Designing a minibinder against a cyclic nucleotide-binding domain

Our target is a cyclic nucleotide-binding domain-containing protein from unclassified Elusimicrobiota.

Target sequence: MESELDILDVKWAKEFFKKIDFLSQLSSQELTALIYKTRKINFKAGKTILFQGEFSNRLFIVEKGLVGIYISKESKKEKVAELAENHYFGEISLVQPVPASATVTAEVDSDILVIDKENLDELFATNPAALDIIHKKIEERNK

Starting binder: MREIIERFVRENPNFYARFDGRRARVIYESPSGERRSLTMVLMTDERGDRLVLDLFLNFAETYARSQ

Every structure and every effect on binding here is a computed prediction, and none is measured.

We begin with S37→T + L51→S + R65→T. On the binder, S37 hydrogen-bonds through backbone to target H87, L51 rests against target I69, and R65 reaches target K19, D21 and S24. Once these mutations are introduced, the predicted interaction weakens. S51 finds a hydrogen bond to target S101, but T37 only grazes H87 and T65 has no lasting partner, so the losses probably outweigh the gain. The starting sequence remains our working design.

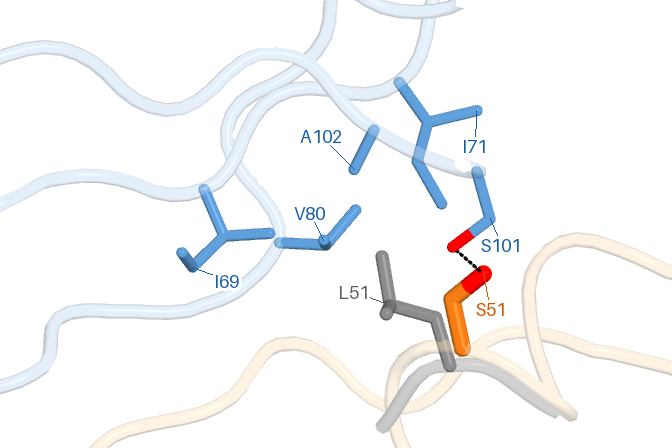
L51→S near target I69, I71 and S101, with the old side chain gray, the new one orange and target residues blue. In every panel, a dashed line is a polar contact in that particular model; the description keeps to bonds found in a majority of the models.

Now take L51→M alone, replacing the leucine that lies against target I69. Binding is presumably reduced. Methionine settles against target I71, S101 and A102 instead, and perhaps this flexible chain fits less snugly than branched leucine. We keep L51.

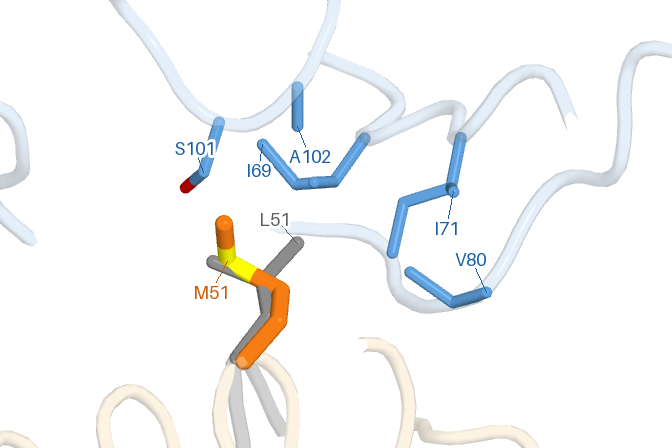
L51→M among target I69, I71, S101 and A102.

Next is T39→N + L51→F. Binder T39 pairs backbone to backbone with target E82, and L51 touches target I69. Predicted affinity stands below that of the working design. N39 preserves the pairing, while F51 covers I69, S101 and A102. The ring may be too bulky, though this step cannot separate the mutations, and neither is kept.

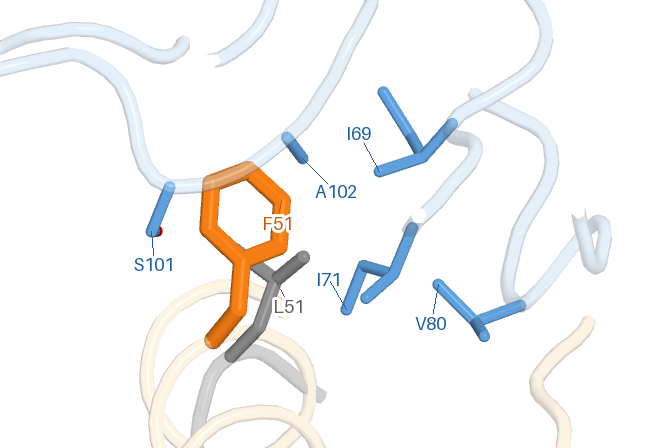
L51→F beside target I69, S101 and A102.

L38→I changes a binder strand residue that only brushes target E82, L83 and H87. In the model, the binder is no more or less sticky. I38 now leans on L83, but binder L55 loses its own contact there, which looks like an even trade. The working design stands.

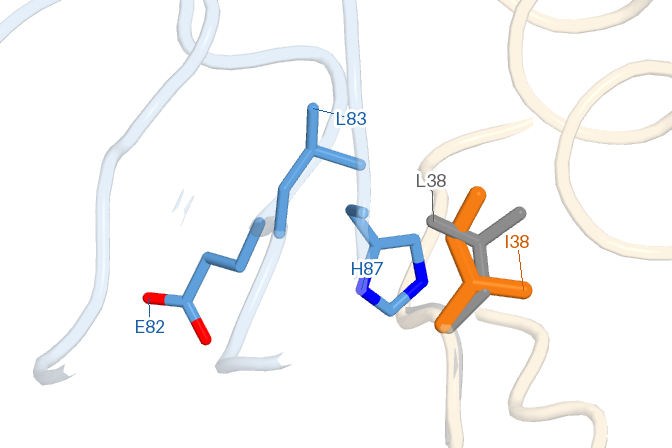
L38→I with target E82, L83 and H87.

Consider N58→E + Y63→K, both in the binder's second helix. N58 hydrogen-bonds to target Y88, E91 and R141, and Y63 to the backbone of target N86. The computed outcome is a large loss, with no reliable placement of the binder. Glutamate would bring a negative charge up to E91, and lysine removes an aromatic ring. Either could be responsible, and we discard both.

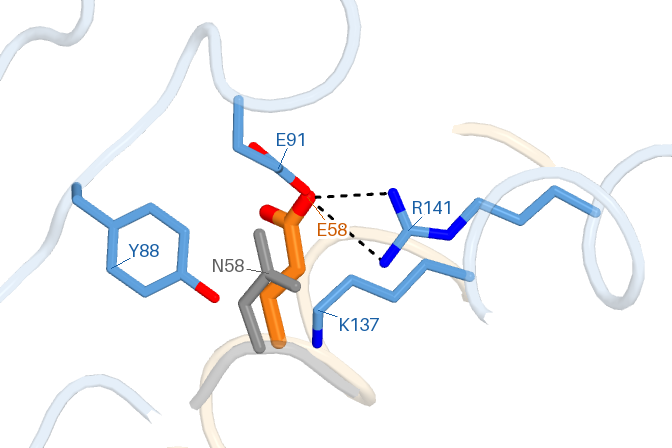
N58→E with target Y88, E91, K137 and R141.

Then comes Y63→W, exchanging the tyrosine that hydrogen-bonds to target N86. This variant's predicted binding is stronger than the working design's. Tryptophan gives up that bond and spreads over target F16, K19 and N86. Its broader ring probably buries more surface, including the hydrocarbon part of the lysine. We carry W63 forward.

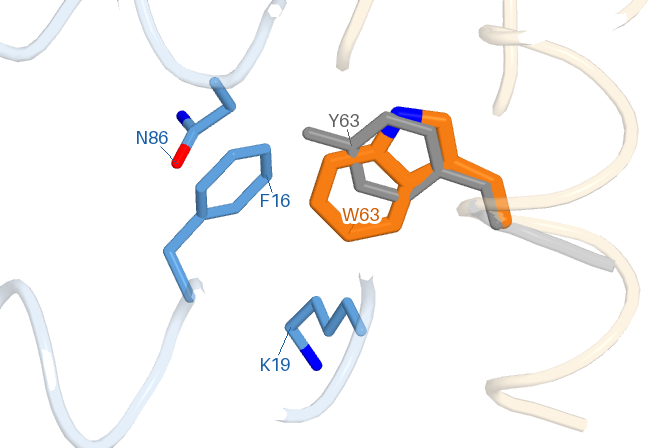
Y63→W beside target F16, K19 and N86.

We turn to V41→S + E61→P. Binder V41 pairs with the backbone of target V80 and nestles against it, while E61 forms salt bridges with target K137 and R141. With these in place, the modelled interaction weakens sharply, and no dependable complex emerges. Serine offers little hydrophobic surface, and proline both removes the charge and tends to break a helix, so either may be at fault. We drop the pair.

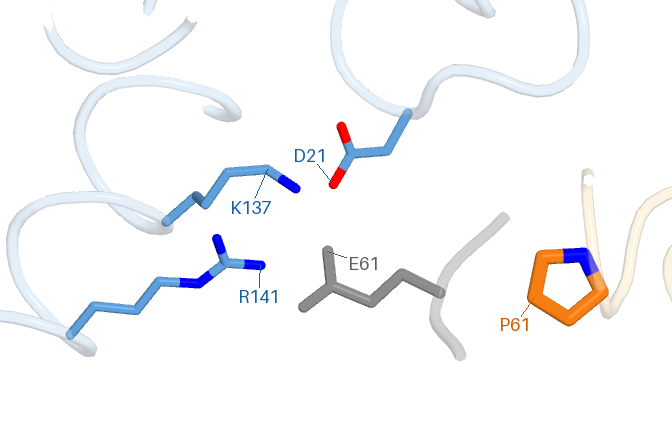
E61→P laid onto the earlier design's pose, with target D21, K137 and R141.

In M40→T + D45→Q + F59→S, binder M40 skims target V80 and A81, D45 makes a salt bridge with target K73, and F59 lies against target H87. Binding is presumably much reduced, and the binder's position becomes uncertain. Losing the aromatic ring or the charge pair could explain this, but we cannot apportion the blame. None is retained.

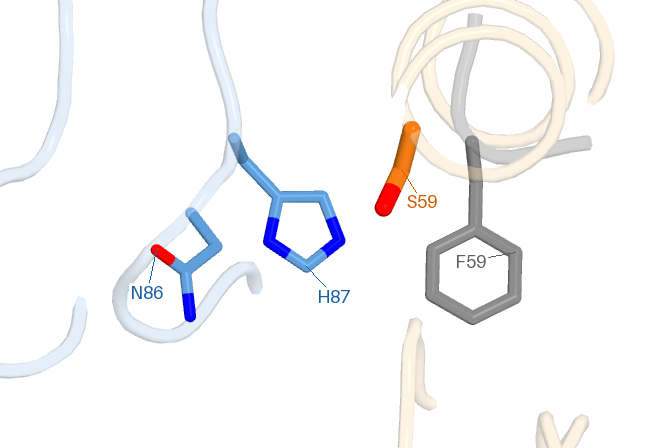
F59→S near target N86 and H87.

D45→E lengthens the binder's acidic partner for target K73. Expected affinity falls below that of the working design. The salt bridge survives, so the contacts do not explain the decline. D45 stays for now.

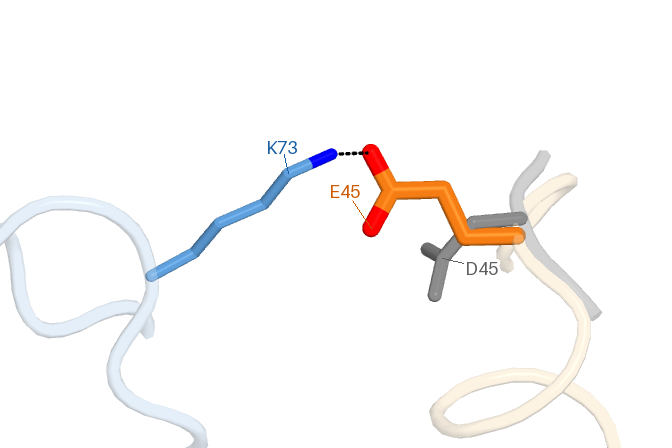
D45→E and target K73.

L55→E replaces a binder leucine lying against target I69 and L83. The prediction makes the binder far less sticky, with no trustworthy arrangement of the complex. A carboxylate among these hydrophobic side chains would probably shed its water and get little in return. We keep leucine.

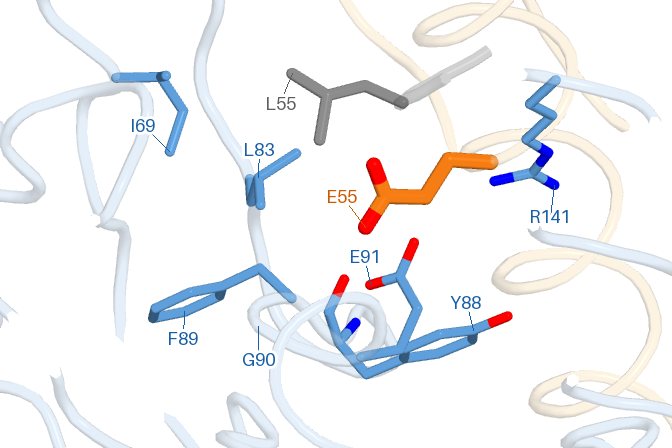
L55→E laid onto the earlier design's pose, near target I69, L83 and E91.

Now consider R50→K + V52→A + S66→I. Binder R50 hydrogen-bonds to the backbone of target R141, V52 touches target V80, and S66 grazes target K19. The computed result is essentially no change. K50 keeps the bond, A52 nearly loses V80, and I66 gains a hold on K19. These shifts may cancel or may each matter little, and we adopt none.

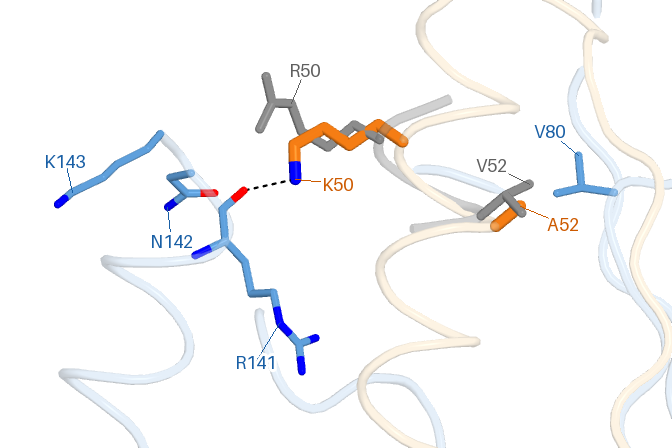
R50→K + V52→A with target V80, R141 and N142.

R36→Q + T39→N alters the binder's third strand, where R36 rests on target N86 and T39 pairs with the backbone of target E82. Here predicted binding is stronger than the working design's. Q36 adds a hydrogen bond to N86, as suits two amides, and N39 maintains the backbone pairing. The new bond is a plausible reason, though neither mutation is tested alone. Both join the working design.

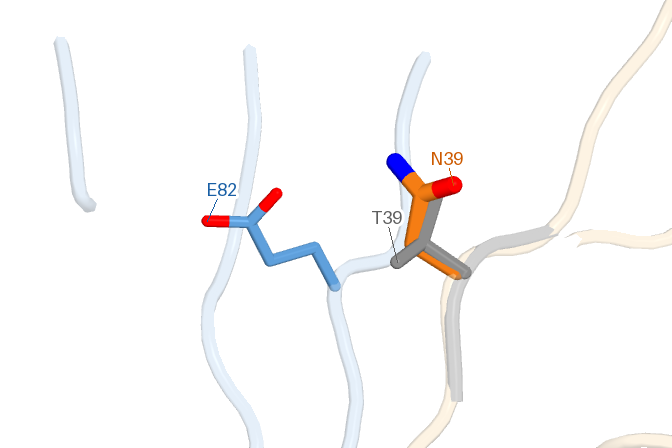
T39→N beside target E82.

Next we have M43→Q + D45→E + D54→N. Binder M43 touches target V80, D45 pairs its charge with target K73, and D54 makes a backbone hydrogen bond with target R141. Once all three are introduced, the modelled interaction strengthens. Q43 still touches V80 and now hydrogen-bonds to K73, from which E45 largely withdraws. N54 bonds to both R141 and target E91, and binder R47 reaches the backbone of target S72.

An amide can donate a hydrogen bond to E91, whereas aspartate would tend to repel it. Since D45→E alone is unfavorable in the earlier design, the new amides are the likelier contributors, although neither is isolated. All three go forward.

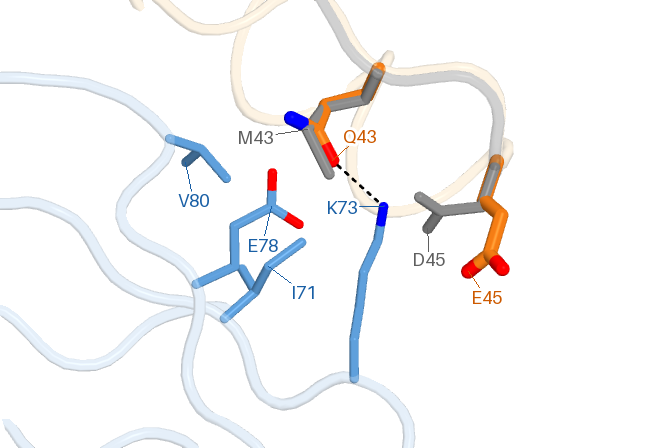
M43→Q + D45→E with target K73, E78 and V80.

In G48→Y + L51→Y + R65→L, binder G48 hardly meets target I71, L51 now touches target A102, and R65 engages target K18, D21 and S24. Binding is presumably reduced. Y48 reaches target I71, S72 and K73, and Y51 covers target I69, S101 and A102. But L65 finds no stable partner, and binder R47 and L55 lose their contacts with S72 and I69. Crowding or the missing arginine may outweigh the added surface, and we move on without these mutations.

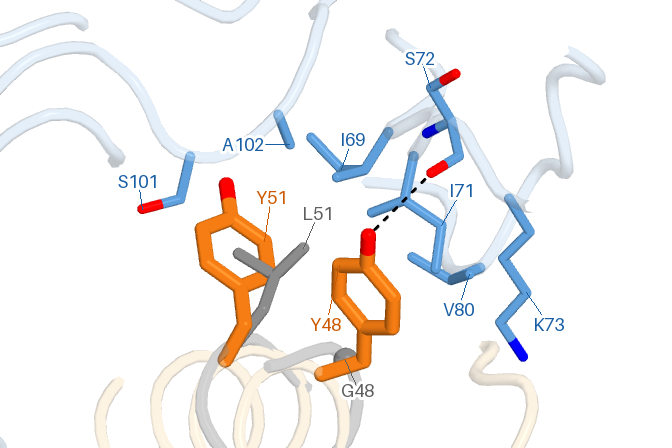
G48→Y + L51→Y near target I69, I71, K73 and A102.

L51→Y + F59→L changes the binder residues touching target A102 and H87, respectively. Predicted affinity stands far below that of the working design, and the model cannot settle on a complex. Y51 allows one in the previous step, which casts suspicion on losing the ring at 59, without proving it. Neither is kept.

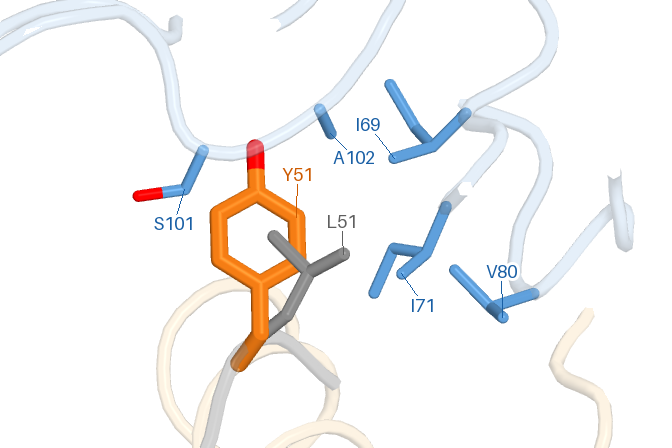
L51→Y among target I69, I71, S101 and A102.

Take S37→I + Q43→M + L55→Q. Binder S37 brushes target H87, Q43 contacts target K73 and V80, and L55 sits against target I69. The binder is predicted to be much less sticky, with no credible docking. Earlier designs dock with M43, so a polar group at 55 is a likelier cause, though I37 may contribute. We set all three aside.

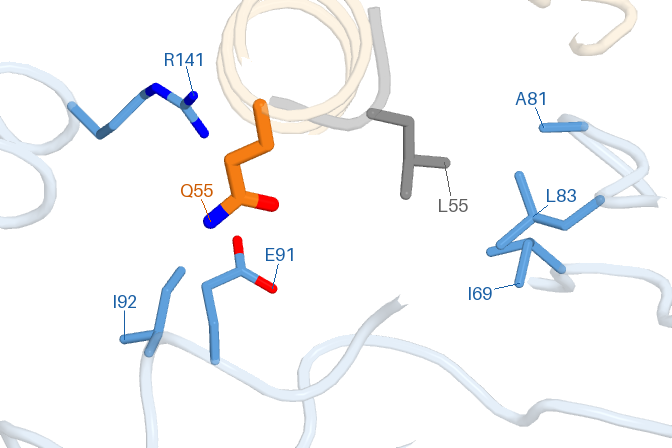
L55→Q laid onto the earlier design's pose, near target I69, L83 and I92.

L51→F + L55→A swaps the binder leucines that meet target A102 and I69. The computed outcome is a large loss. F51 touches both of those residues, while A55 only skims target L83. A larger neighbor apparently cannot make up for the space left at 55, and may carry its own cost. Both leucines stay.

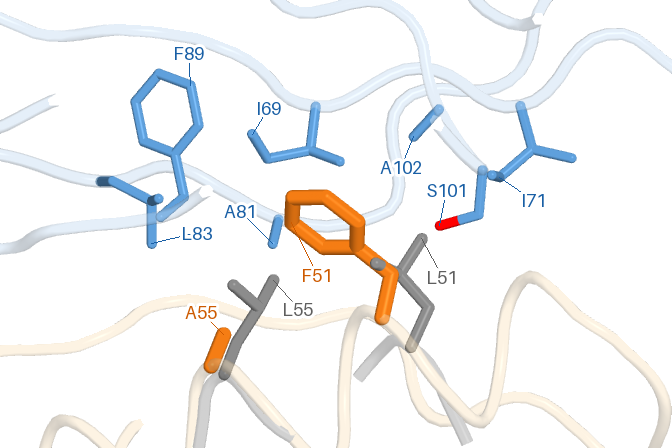
L51→F + L55→A with target I69, L83 and A102.

V52→A + L55→H changes the binder's contacts with target V80 and I69. This variant's predicted binding is far weaker than the working design's, and its placement is unreliable. A52 is tolerated in an earlier combination, so the polar histidine ring is the main suspect. We keep neither.

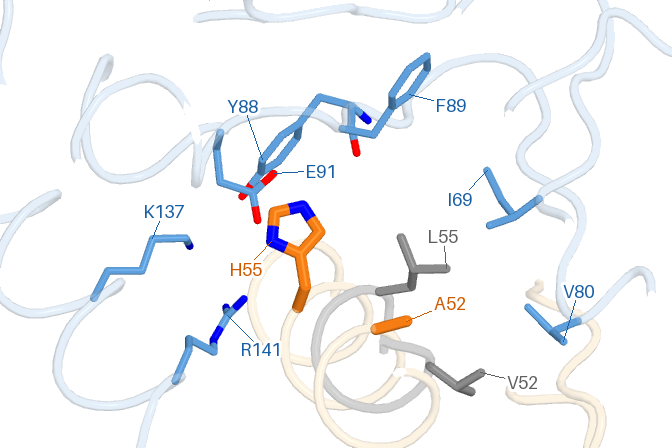
V52→A + L55→H laid onto the earlier design's pose, near target I69, V80 and Y88.

F59→Y adds a hydroxyl to the binder ring that rests on target H87. With it, the modelled interaction weakens greatly. Y59 touches H87 and also target N86, while binder Q36 loses N86 and binder R22 loses a salt bridge to target E78. The hydroxyl may displace Q36 and shift the fit. F59 stays.

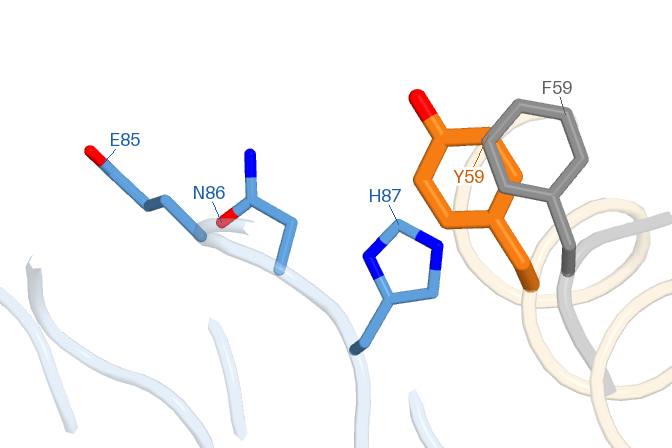
F59→Y with target E85, N86 and H87.

The best design overall therefore carries R36→Q + T39→N + M43→Q + D45→E + D54→N + Y63→W. It is predicted to bind far better than the start, through a confidently modelled interface.

Final binder: MREIIERFVRENPNFYARFDGRRARVIYESPSGERQSLNMVLQTEERGDRLVLNLFLNFAETWARSQ

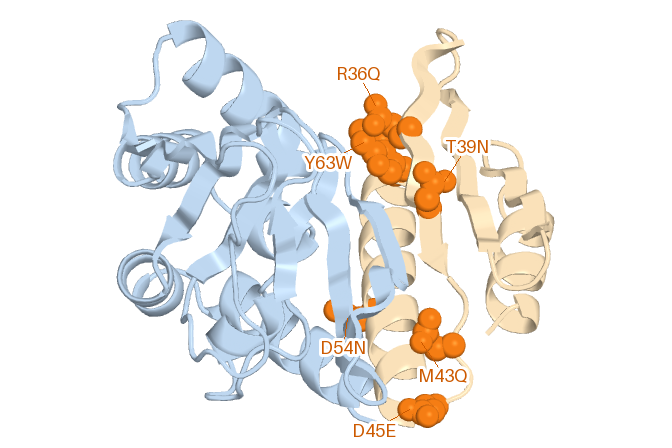
The whole final complex, with the target pale blue, the binder pale orange and side chains that differ from the start as orange spheres.

So what does this target want? The predictions favor a binder strand that pairs through positions 39 and 41 with the backbone of target E82 and V80, beside a helix with closely fitted hydrophobic side chains. On that helix they favor leucines at 51 and 55, facing target A102 and I69, phenylalanine at 59 against target H87, and tryptophan at 63 over target K19 and N86.

Around these, the favored design places amides: binder Q36 at target N86, Q43 at target K73, and N54 and N58 at target E91 and R141. It also retains binder E61 opposite target K137 and R141, and R65 near target D21 and S24. The evidence for these is less direct, because they only ever change in combinations.

The predictions argue against charged, polar or small residues at 55, extra bulk at 51, and even an added hydroxyl at 59. Proline in the helix and an acid facing target E91 are also suspect. Several variants gain contacts and still fare worse, so what the predictions seem to reward is a side chain that fits while leaving its neighbors' contacts intact.